Minibinder variants against a bacterial thioesterase

Target thioesterase sequence: MTHKTLIKVRGYHLDVYQHVNNARYLEFLEEARWSYLEDHGDVAWFAEQKLAWVIVNININYRDAATMGHTLEVQTRFSKIGSKSAVIHQAIYIAGTDKLVADADITFVCLDQKTGKAVPIVGELKSRLEHHIAN

Starting binder sequence: SAGLSVNMYREDNNLVVKAKSLDPKKLFESVSAELDGRPVPYDLKLGDREAEVVIKPEYLEVKTYTVKVIVKFKGELPPLMPFPIAYLLDS

Here is the predicted structure of the unmutated complex.
């Protein structure tokens, strides 16, 4: 089942055209990734392992506009686990509708915080990330 | 604004931003880029519905940047808001 985060559009999200500013969608996607990771215990686990995420690619499509009064539903899932990187797919709908406002693929690598170097996705890290795809 | 697709990534240590118009009636007039709110030299390939900005590594430090891409479509009065303001890159 896809993870869902609800975000209420407020006036401070809007540009002069009364639409959500495109930069806000990136912030909403980030909030949803945090919520996903918190709900799965990943934030604590990555901290204990001294691992950090670094985003190396963003591909985002702005398909329609959202405005004051909308509640946005951000859907988040892992879509690919590679040997060195992983991809999270996210989509933003107007809640209670099929209207797709934006969608994105976010590619990240994991860094060992002690060395500052990217680490391969193997062992327990791999199992944890692959569990996200399977479920 | 709606009708825009942006892909940002590193390639051969370049920072590459590709923009596409998703609406055949919306044609690019100009595309430009800034790093951390400041102008930066870049190579631009500008077509009607596709654009590519390449920032070479000689203009990049090992740090996280806020990348701003500014798109203007033909027939629109003022330049639109920068789209997207990308997630910060750590290099």
């Amino acid at each position: 089942m896809t993870h869902k985060t609800l975000i209420k559009v407020r006036g401070y999200h809007l540009d002069v055209y009364q639409h959500v500013n495109n930069a806000r969608y990136l912030e909403f996607l980030e909030e949803a990734r945090w919520s996903y990771l918190e709900d799965h215990g990943d934030v604590a686990w990555f901290a204990e392992q001294k691992l950090a995420w670094v985003i190396v690619n963003i591909n985002i499509n702005y398909r329609d506009a959202a405005t004051m009064g909308h509640t946005l539903e951000v859907q988040t899932r892992f879509s690919k686990i590679g040997s060195k990187s992983a991809v999270i797919h996210q989509a933003i709908y107007i809640a209670g509708t099929d209207k797709l406002v934006a969608d994105a693929d976010i590619t990240f690598v994991c860094l060992d915080q002690k060395t500052g170097k990217a680490v391969p996705i193997v062992g327990e890290l791999k199992s944890r990330l692959e569990h996200h795809i399977a479920n | 604004s709606a009708g825009l697709s942006v892909n940002m990534y590193r390639e051969d240590n370049n920072l590459v931003v590709k923009a596409k118009s998703l609406d055949p009636k919306k044609l690019f007039e100009s595309v430009s880029a800034e790093l951390d709110g400041r102008p930066v030299p870049y190579d631009l390939k500008l077509g009607d519905r596709e654009a590519e900005v390449v920032i070479k590594p000689e203009y990049l430090e090992v740090k996280t940047y806020t990348v701003k891409v500014i798109v203007k479509f033909k027939g629109e009065l003022p330049p639109l808001m920068p789209f997207p303001i990308a997630y910060l890159l750590d290099s």

All structures and outcomes here were computed, and none was checked by experiment.

1. The candidate with phenylalanine in place of binder Tyr9 came out about level with its parent, the starting design, in the prediction. On the binder's first strand, tyrosine had rested against target Asn57, whereas phenylalanine only grazed Val56 and Asn57. The hydroxyl appeared to contribute little, and the parent was kept.

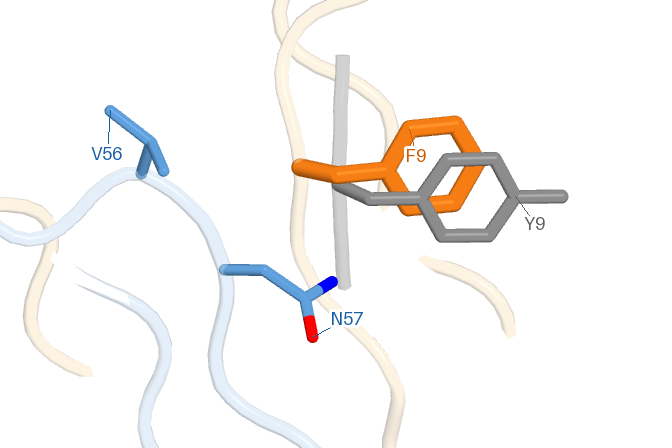
Phenylalanine (orange) in place of binder Tyr9 (gray), with target Val56 and Asn57 in blue. Throughout, dashed lines are the polar contacts of just the one model drawn; some don't hold up in repeat predictions, and the text doesn't count them.

2. Phenylalanine in place of Ala2, in the binder's opening loop, left the prediction essentially unchanged. Alanine had leaned on target Asp64, and the ring extended that contact to Arg63 and Ala65. Covering more of this largely charged loop with a nonpolar group seemed to offer little, so Ala2 stayed.

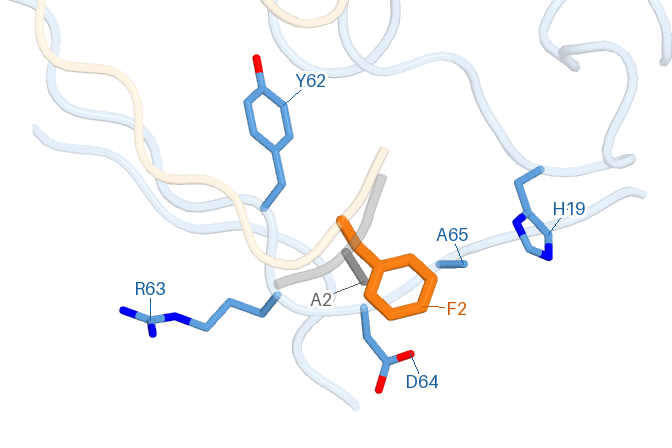
Phenylalanine in place of binder Ala2, with target His19 and Tyr62 through Ala65.

3. With valine in place of Ile85 on the binder's seventh strand, the candidate roughly tied with the parent. Isoleucine had brushed target Leu26, while valine sat against Ala23. Exchanging one branched, nonpolar side chain for another moved the contact without evident benefit, and the swap was dropped.

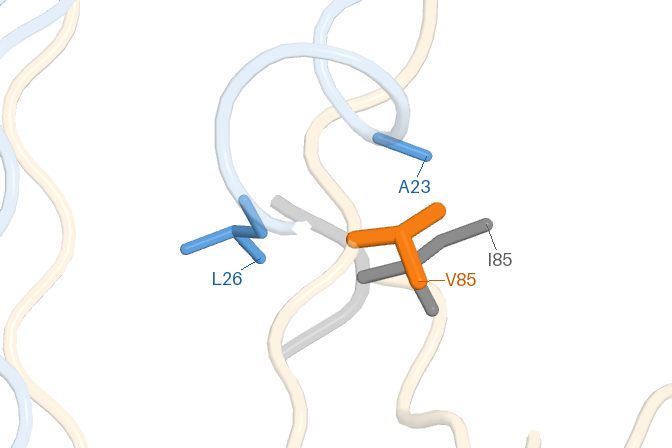
Valine in place of binder Ile85, with target Ala23 and Leu26.

4. Methionine in place of Ser1, at the binder's amino terminus, made no real difference to the prediction. Both residues formed a backbone hydrogen bond to target Asn22, which probably explained the indifference to the side chain. Ser1 was retained.

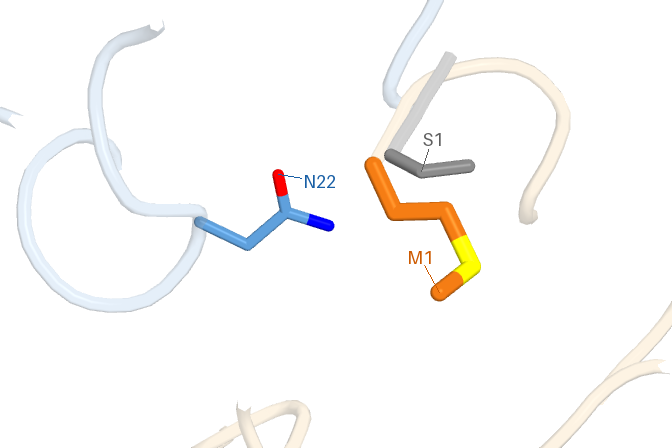
Methionine in place of binder Ser1, with target Asn22.

5. A candidate carrying methionine in place of binder Asp90 finished about even with the parent. Neither residue at this loop position held a lasting contact with the target, so removing the charge had little apparent bearing on the interface. The parent stood.

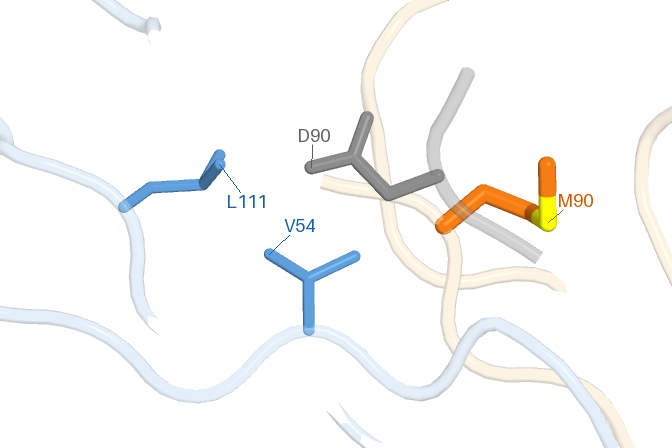
Methionine in place of binder Asp90, with target Val54 and Leu111.

6. Alanine in place of Pro79, on the binder's seventh strand, came out far ahead in the prediction. Proline had made no stable contact, and alanine merely skimmed target Asn22. The pose shifted, however: binder Met81 gained contacts with target Asn22 and Tyr62, and binder Pro82 with target Ala23. Proline's ring restricts the backbone, and removing it may have let these nearby residues settle onto the target. This candidate became the parent.

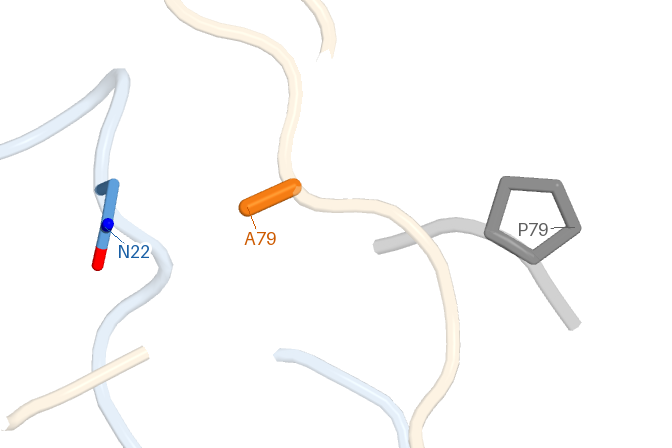
Alanine in place of binder Pro79, with target Asn22 and the old binder laid onto the new pose.

7. Glycine in place of Leu22, in a binder loop, fell behind the new parent. Leucine had lightly touched target Asn61, Tyr62 and Arg63. Glycine kept none of these contacts, and binder Ala2 also came off target Asp64. The leucine may have helped brace the binder's opening residues, or glycine may have loosened the loop. Leu22 stayed.

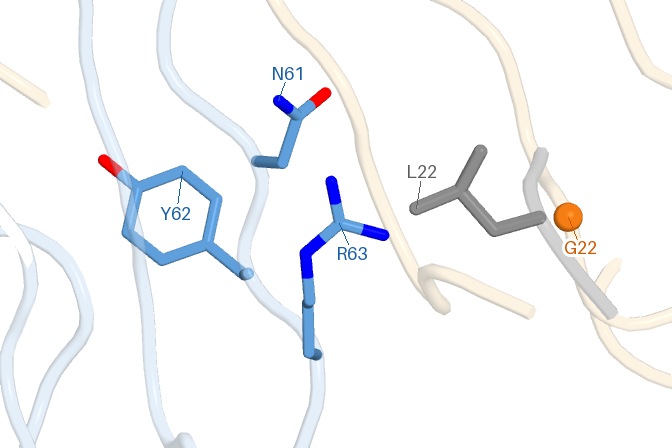
Glycine in place of binder Leu22, with target Asn61, Tyr62 and Arg63.

8. The prediction put arginine in place of binder Met81 far behind the parent. On the seventh strand, methionine had nestled against target Asn22 and Tyr62; arginine instead made a backbone hydrogen bond to Tyr17 in a shifted pose. Binder Leu77 lost its hydrogen bond and packing with target Tyr17, and binder Phe83 left target Leu26. A charged group was apparently a poor substitute for the flexible, nonpolar methionine, and the swap was dropped.

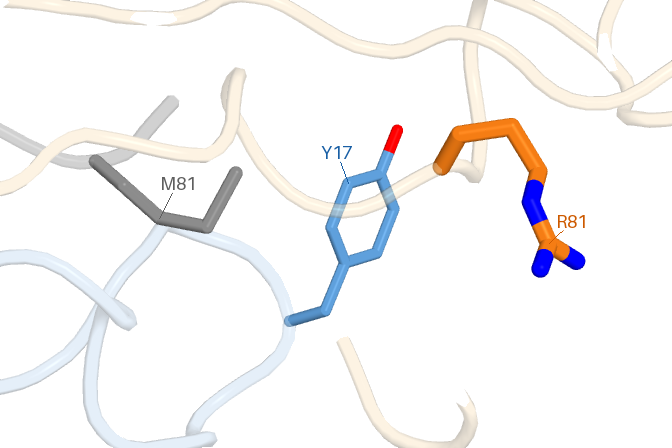
Arginine in place of binder Met81, with target Tyr17 and the old binder laid onto the new pose.

9. With tryptophan in place of Glu76 in a binder loop, the candidate came out far behind. Glutamate had only grazed target Tyr17, and tryptophan lay more fully against it. The contacts did not explain the decline, though they showed that a fuller contact need not improve a design. The parent was kept.

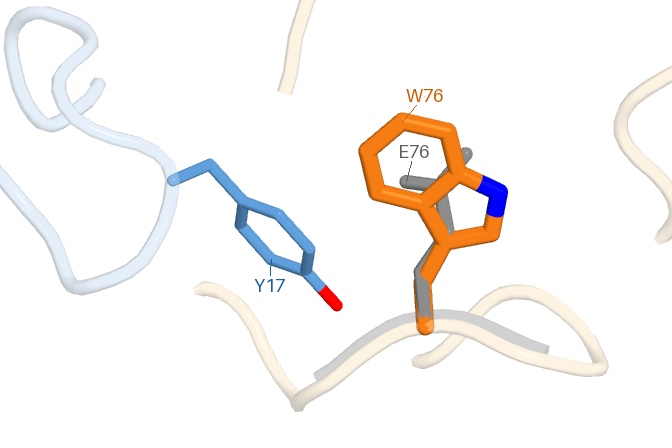
Tryptophan in place of binder Glu76, with target Tyr17.

10. Methionine in place of Val6, on the binder's first strand, trailed the parent by a wide margin. The hydrogen bond between its backbone and that of target Ile60 survived, but binder Leu88 lost contact with target Val56. Valine branches close to the backbone and favors strands, so the longer, more flexible methionine may have disturbed how the binder sat. Val6 was retained.

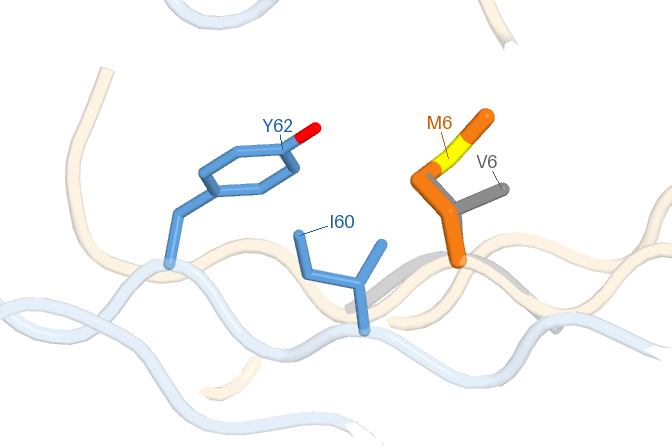
Methionine in place of binder Val6, with target Ile60 and Tyr62.

11. Arginine in place of binder Gly3, also on the first strand, landed far behind in the prediction. Glycine had shared a backbone hydrogen bond with target Tyr62, whereas arginine only brushed Tyr62 and Arg63. Binder Ser1 lost its bond to target Asn22, and binder Ala2 and Leu88 parted from target Asp64 and Val56, respectively. The strand pairing probably left too little room for so large a side chain, and Gly3 stayed.

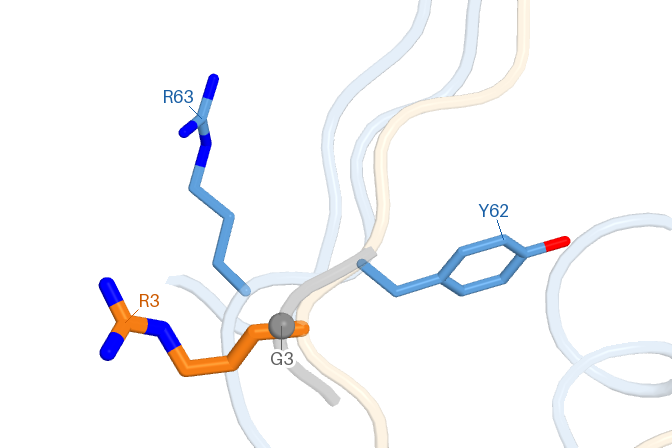
Arginine in place of binder Gly3, with target Tyr62 and Arg63.

12. The candidate with valine in place of Met8, on the binder's first strand, came out ahead of the parent. Both residues made the same backbone hydrogen bonds to target Asn57 and Ile58, but binder Pro84 now also rested on Ile58. A compact, strand-favoring side chain may have steadied the pairing and made room for that approach. This candidate, which also carried Ala79, became the parent.

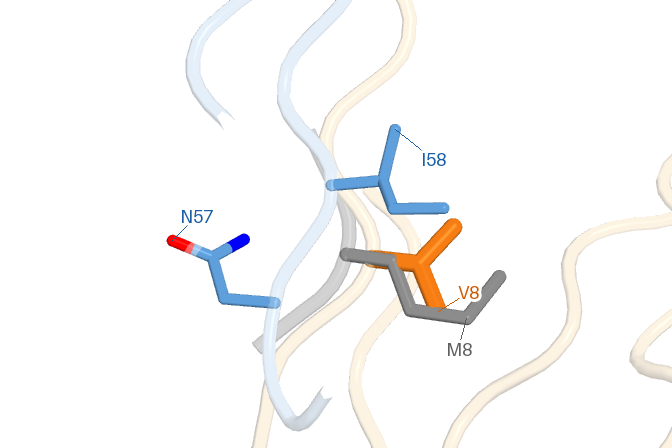
Valine in place of binder Met8, with target Asn57 and Ile58.

13. Valine in place of Leu88, in the binder's closing loop, ran about level with that parent. Leucine had pressed against target Val56, which the shorter valine only just reached. A lighter contact here seemed tolerable, suggesting that losing it was not the whole explanation for candidates 10 and 11. Leu88 was kept.

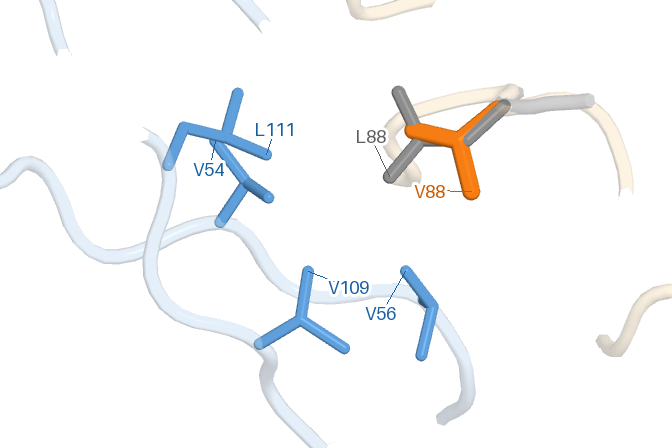
Valine in place of binder Leu88, with target Val54, Val56, Val109 and Leu111.

14. The prediction hardly moved with proline in place of Leu4 on the binder's first strand. Both residues lay against target Tyr62 and bonded to its backbone, presumably through their carbonyl, since proline lacks an amide hydrogen. Binder Ser1 switched its hydrogen bond from target Asn22 to Asp64, binder Ala2 moved from target Asp64 to Arg63, and binder Leu22 settled against target Asn61. These exchanges appeared to balance, and the parent stood.

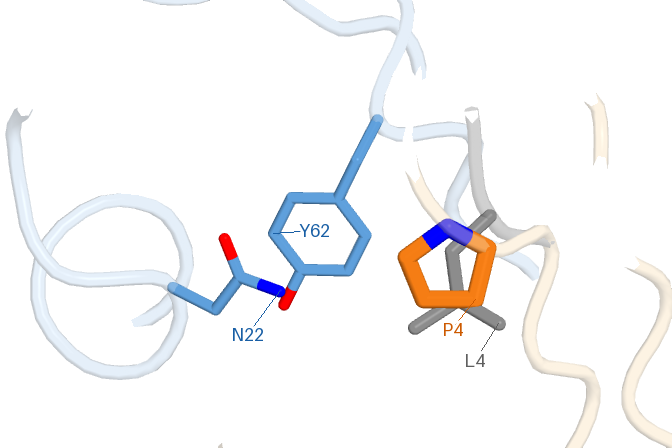
Proline in place of binder Leu4, with target Asn22 and Tyr62.

15. Glutamate in place of Ala86, on the binder's seventh strand, came out on a par with the parent. Either residue contacted target Val54 and formed a hydrogen bond between its own backbone and that of Ile55. The position seemed to depend more on its backbone than on side-chain size or charge. Ala86 stayed.

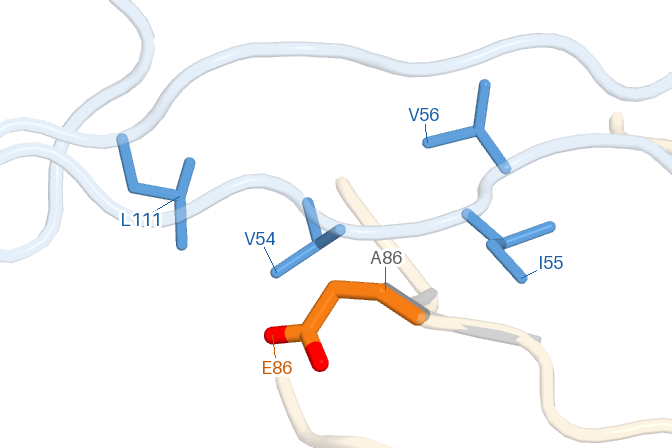
Glutamate in place of binder Ala86, with target Val54, Ile55, Val56 and Leu111.

16. With arginine in place of binder Ile85, the candidate fell far behind in the prediction. In this parent, unlike the starting design, the seventh-strand isoleucine lay across target Val56, Asn57 and Ile58. Arginine found no lasting contact, and binder Ala86 and Leu88 lost their packing against target Val54 and Val56, respectively. Together with the tolerance for valine in the earlier pose, this suggested a preference for a branched, nonpolar residue. Ile85 was retained.

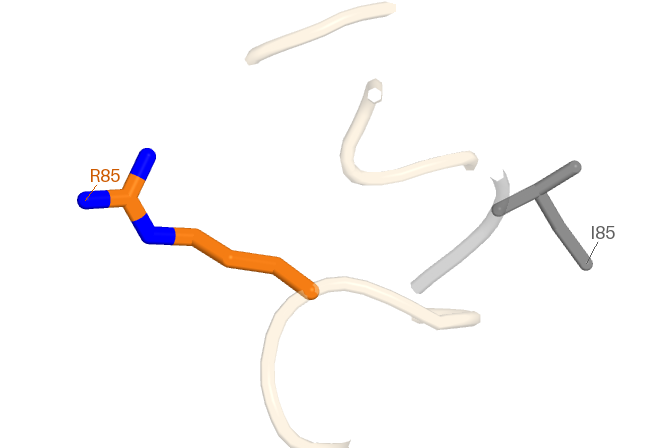
Arginine in place of binder Ile85, with the old binder laid onto the new pose and no target residues drawn.

17. Glutamine in place of binder Tyr9 finished roughly even with the parent. It rested against target Asn57 as tyrosine had. Since phenylalanine had also been tolerated, this first-strand position appeared to require neither the hydroxyl nor the ring. The swap was not carried forward.

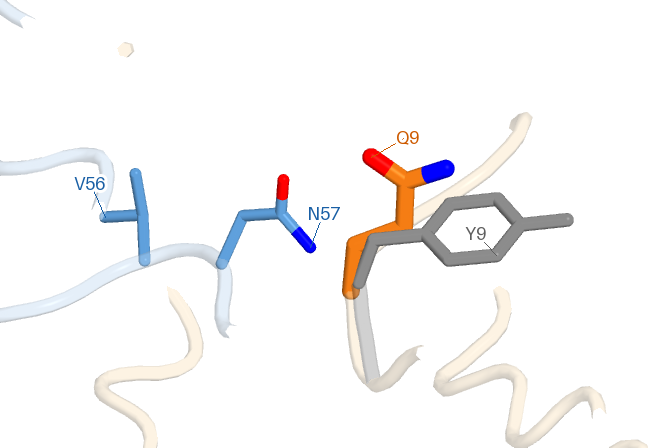
Glutamine in place of binder Tyr9, with target Val56 and Asn57.

The best design overall was candidate 12, with alanine in place of Pro79 and valine in place of Met8. It came out far ahead of the starting design, and its interface was predicted with confidence.

Final binder sequence: SAGLSVNVYREDNNLVVKAKSLDPKKLFESVSAELDGRPVPYDLKLGDREAEVVIKPEYLEVKTYTVKVIVKFKGELPALMPFPIAYLLDS

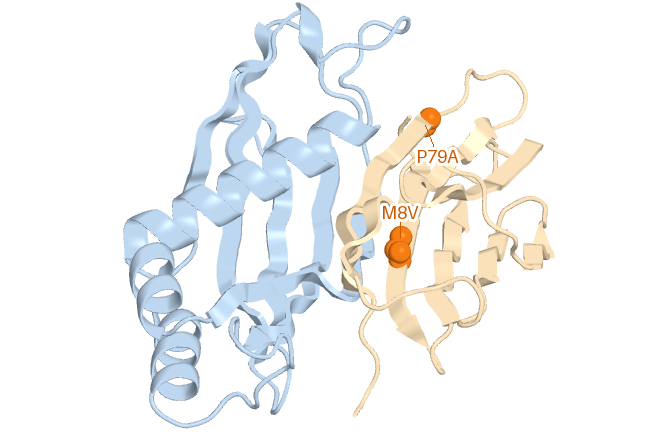
The whole final complex, with the target in pale blue, the binder in pale orange and the side chains that differ from the start as orange spheres.

The predictions favored a binder that held this target with two segments. In the first, binder residues 3 to 8 paired through their backbone with the target strand from Asn57 to Tyr62, doing best with glycine at position 3 and compact valines at 6 and 8. In the second, nonpolar side chains covered the adjoining surface: binder Met81 met target Asn22 and Tyr62, binder Phe83 met target Leu26, Ile58 and Ile60, and binder Ile85 met target Val56 through Ile58. Binder Ala86 added a backbone bond to target Ile55, and binder Leu77 held target Tyr17. Alanine was strongly preferred to proline at binder position 79, apparently for how it let its neighbors sit.

The swaps to avoid in the binder, according to the predictions, were arginine at 3, 81 or 85, methionine at 6 or 8, glycine at 22 and tryptophan at 76. Positions 1, 2, 4, 9, 86, 88 and 90 accepted the swaps tried without gain. Overall, the predictions favored intact strand pairing and well-seated nonpolar side chains over added bulk.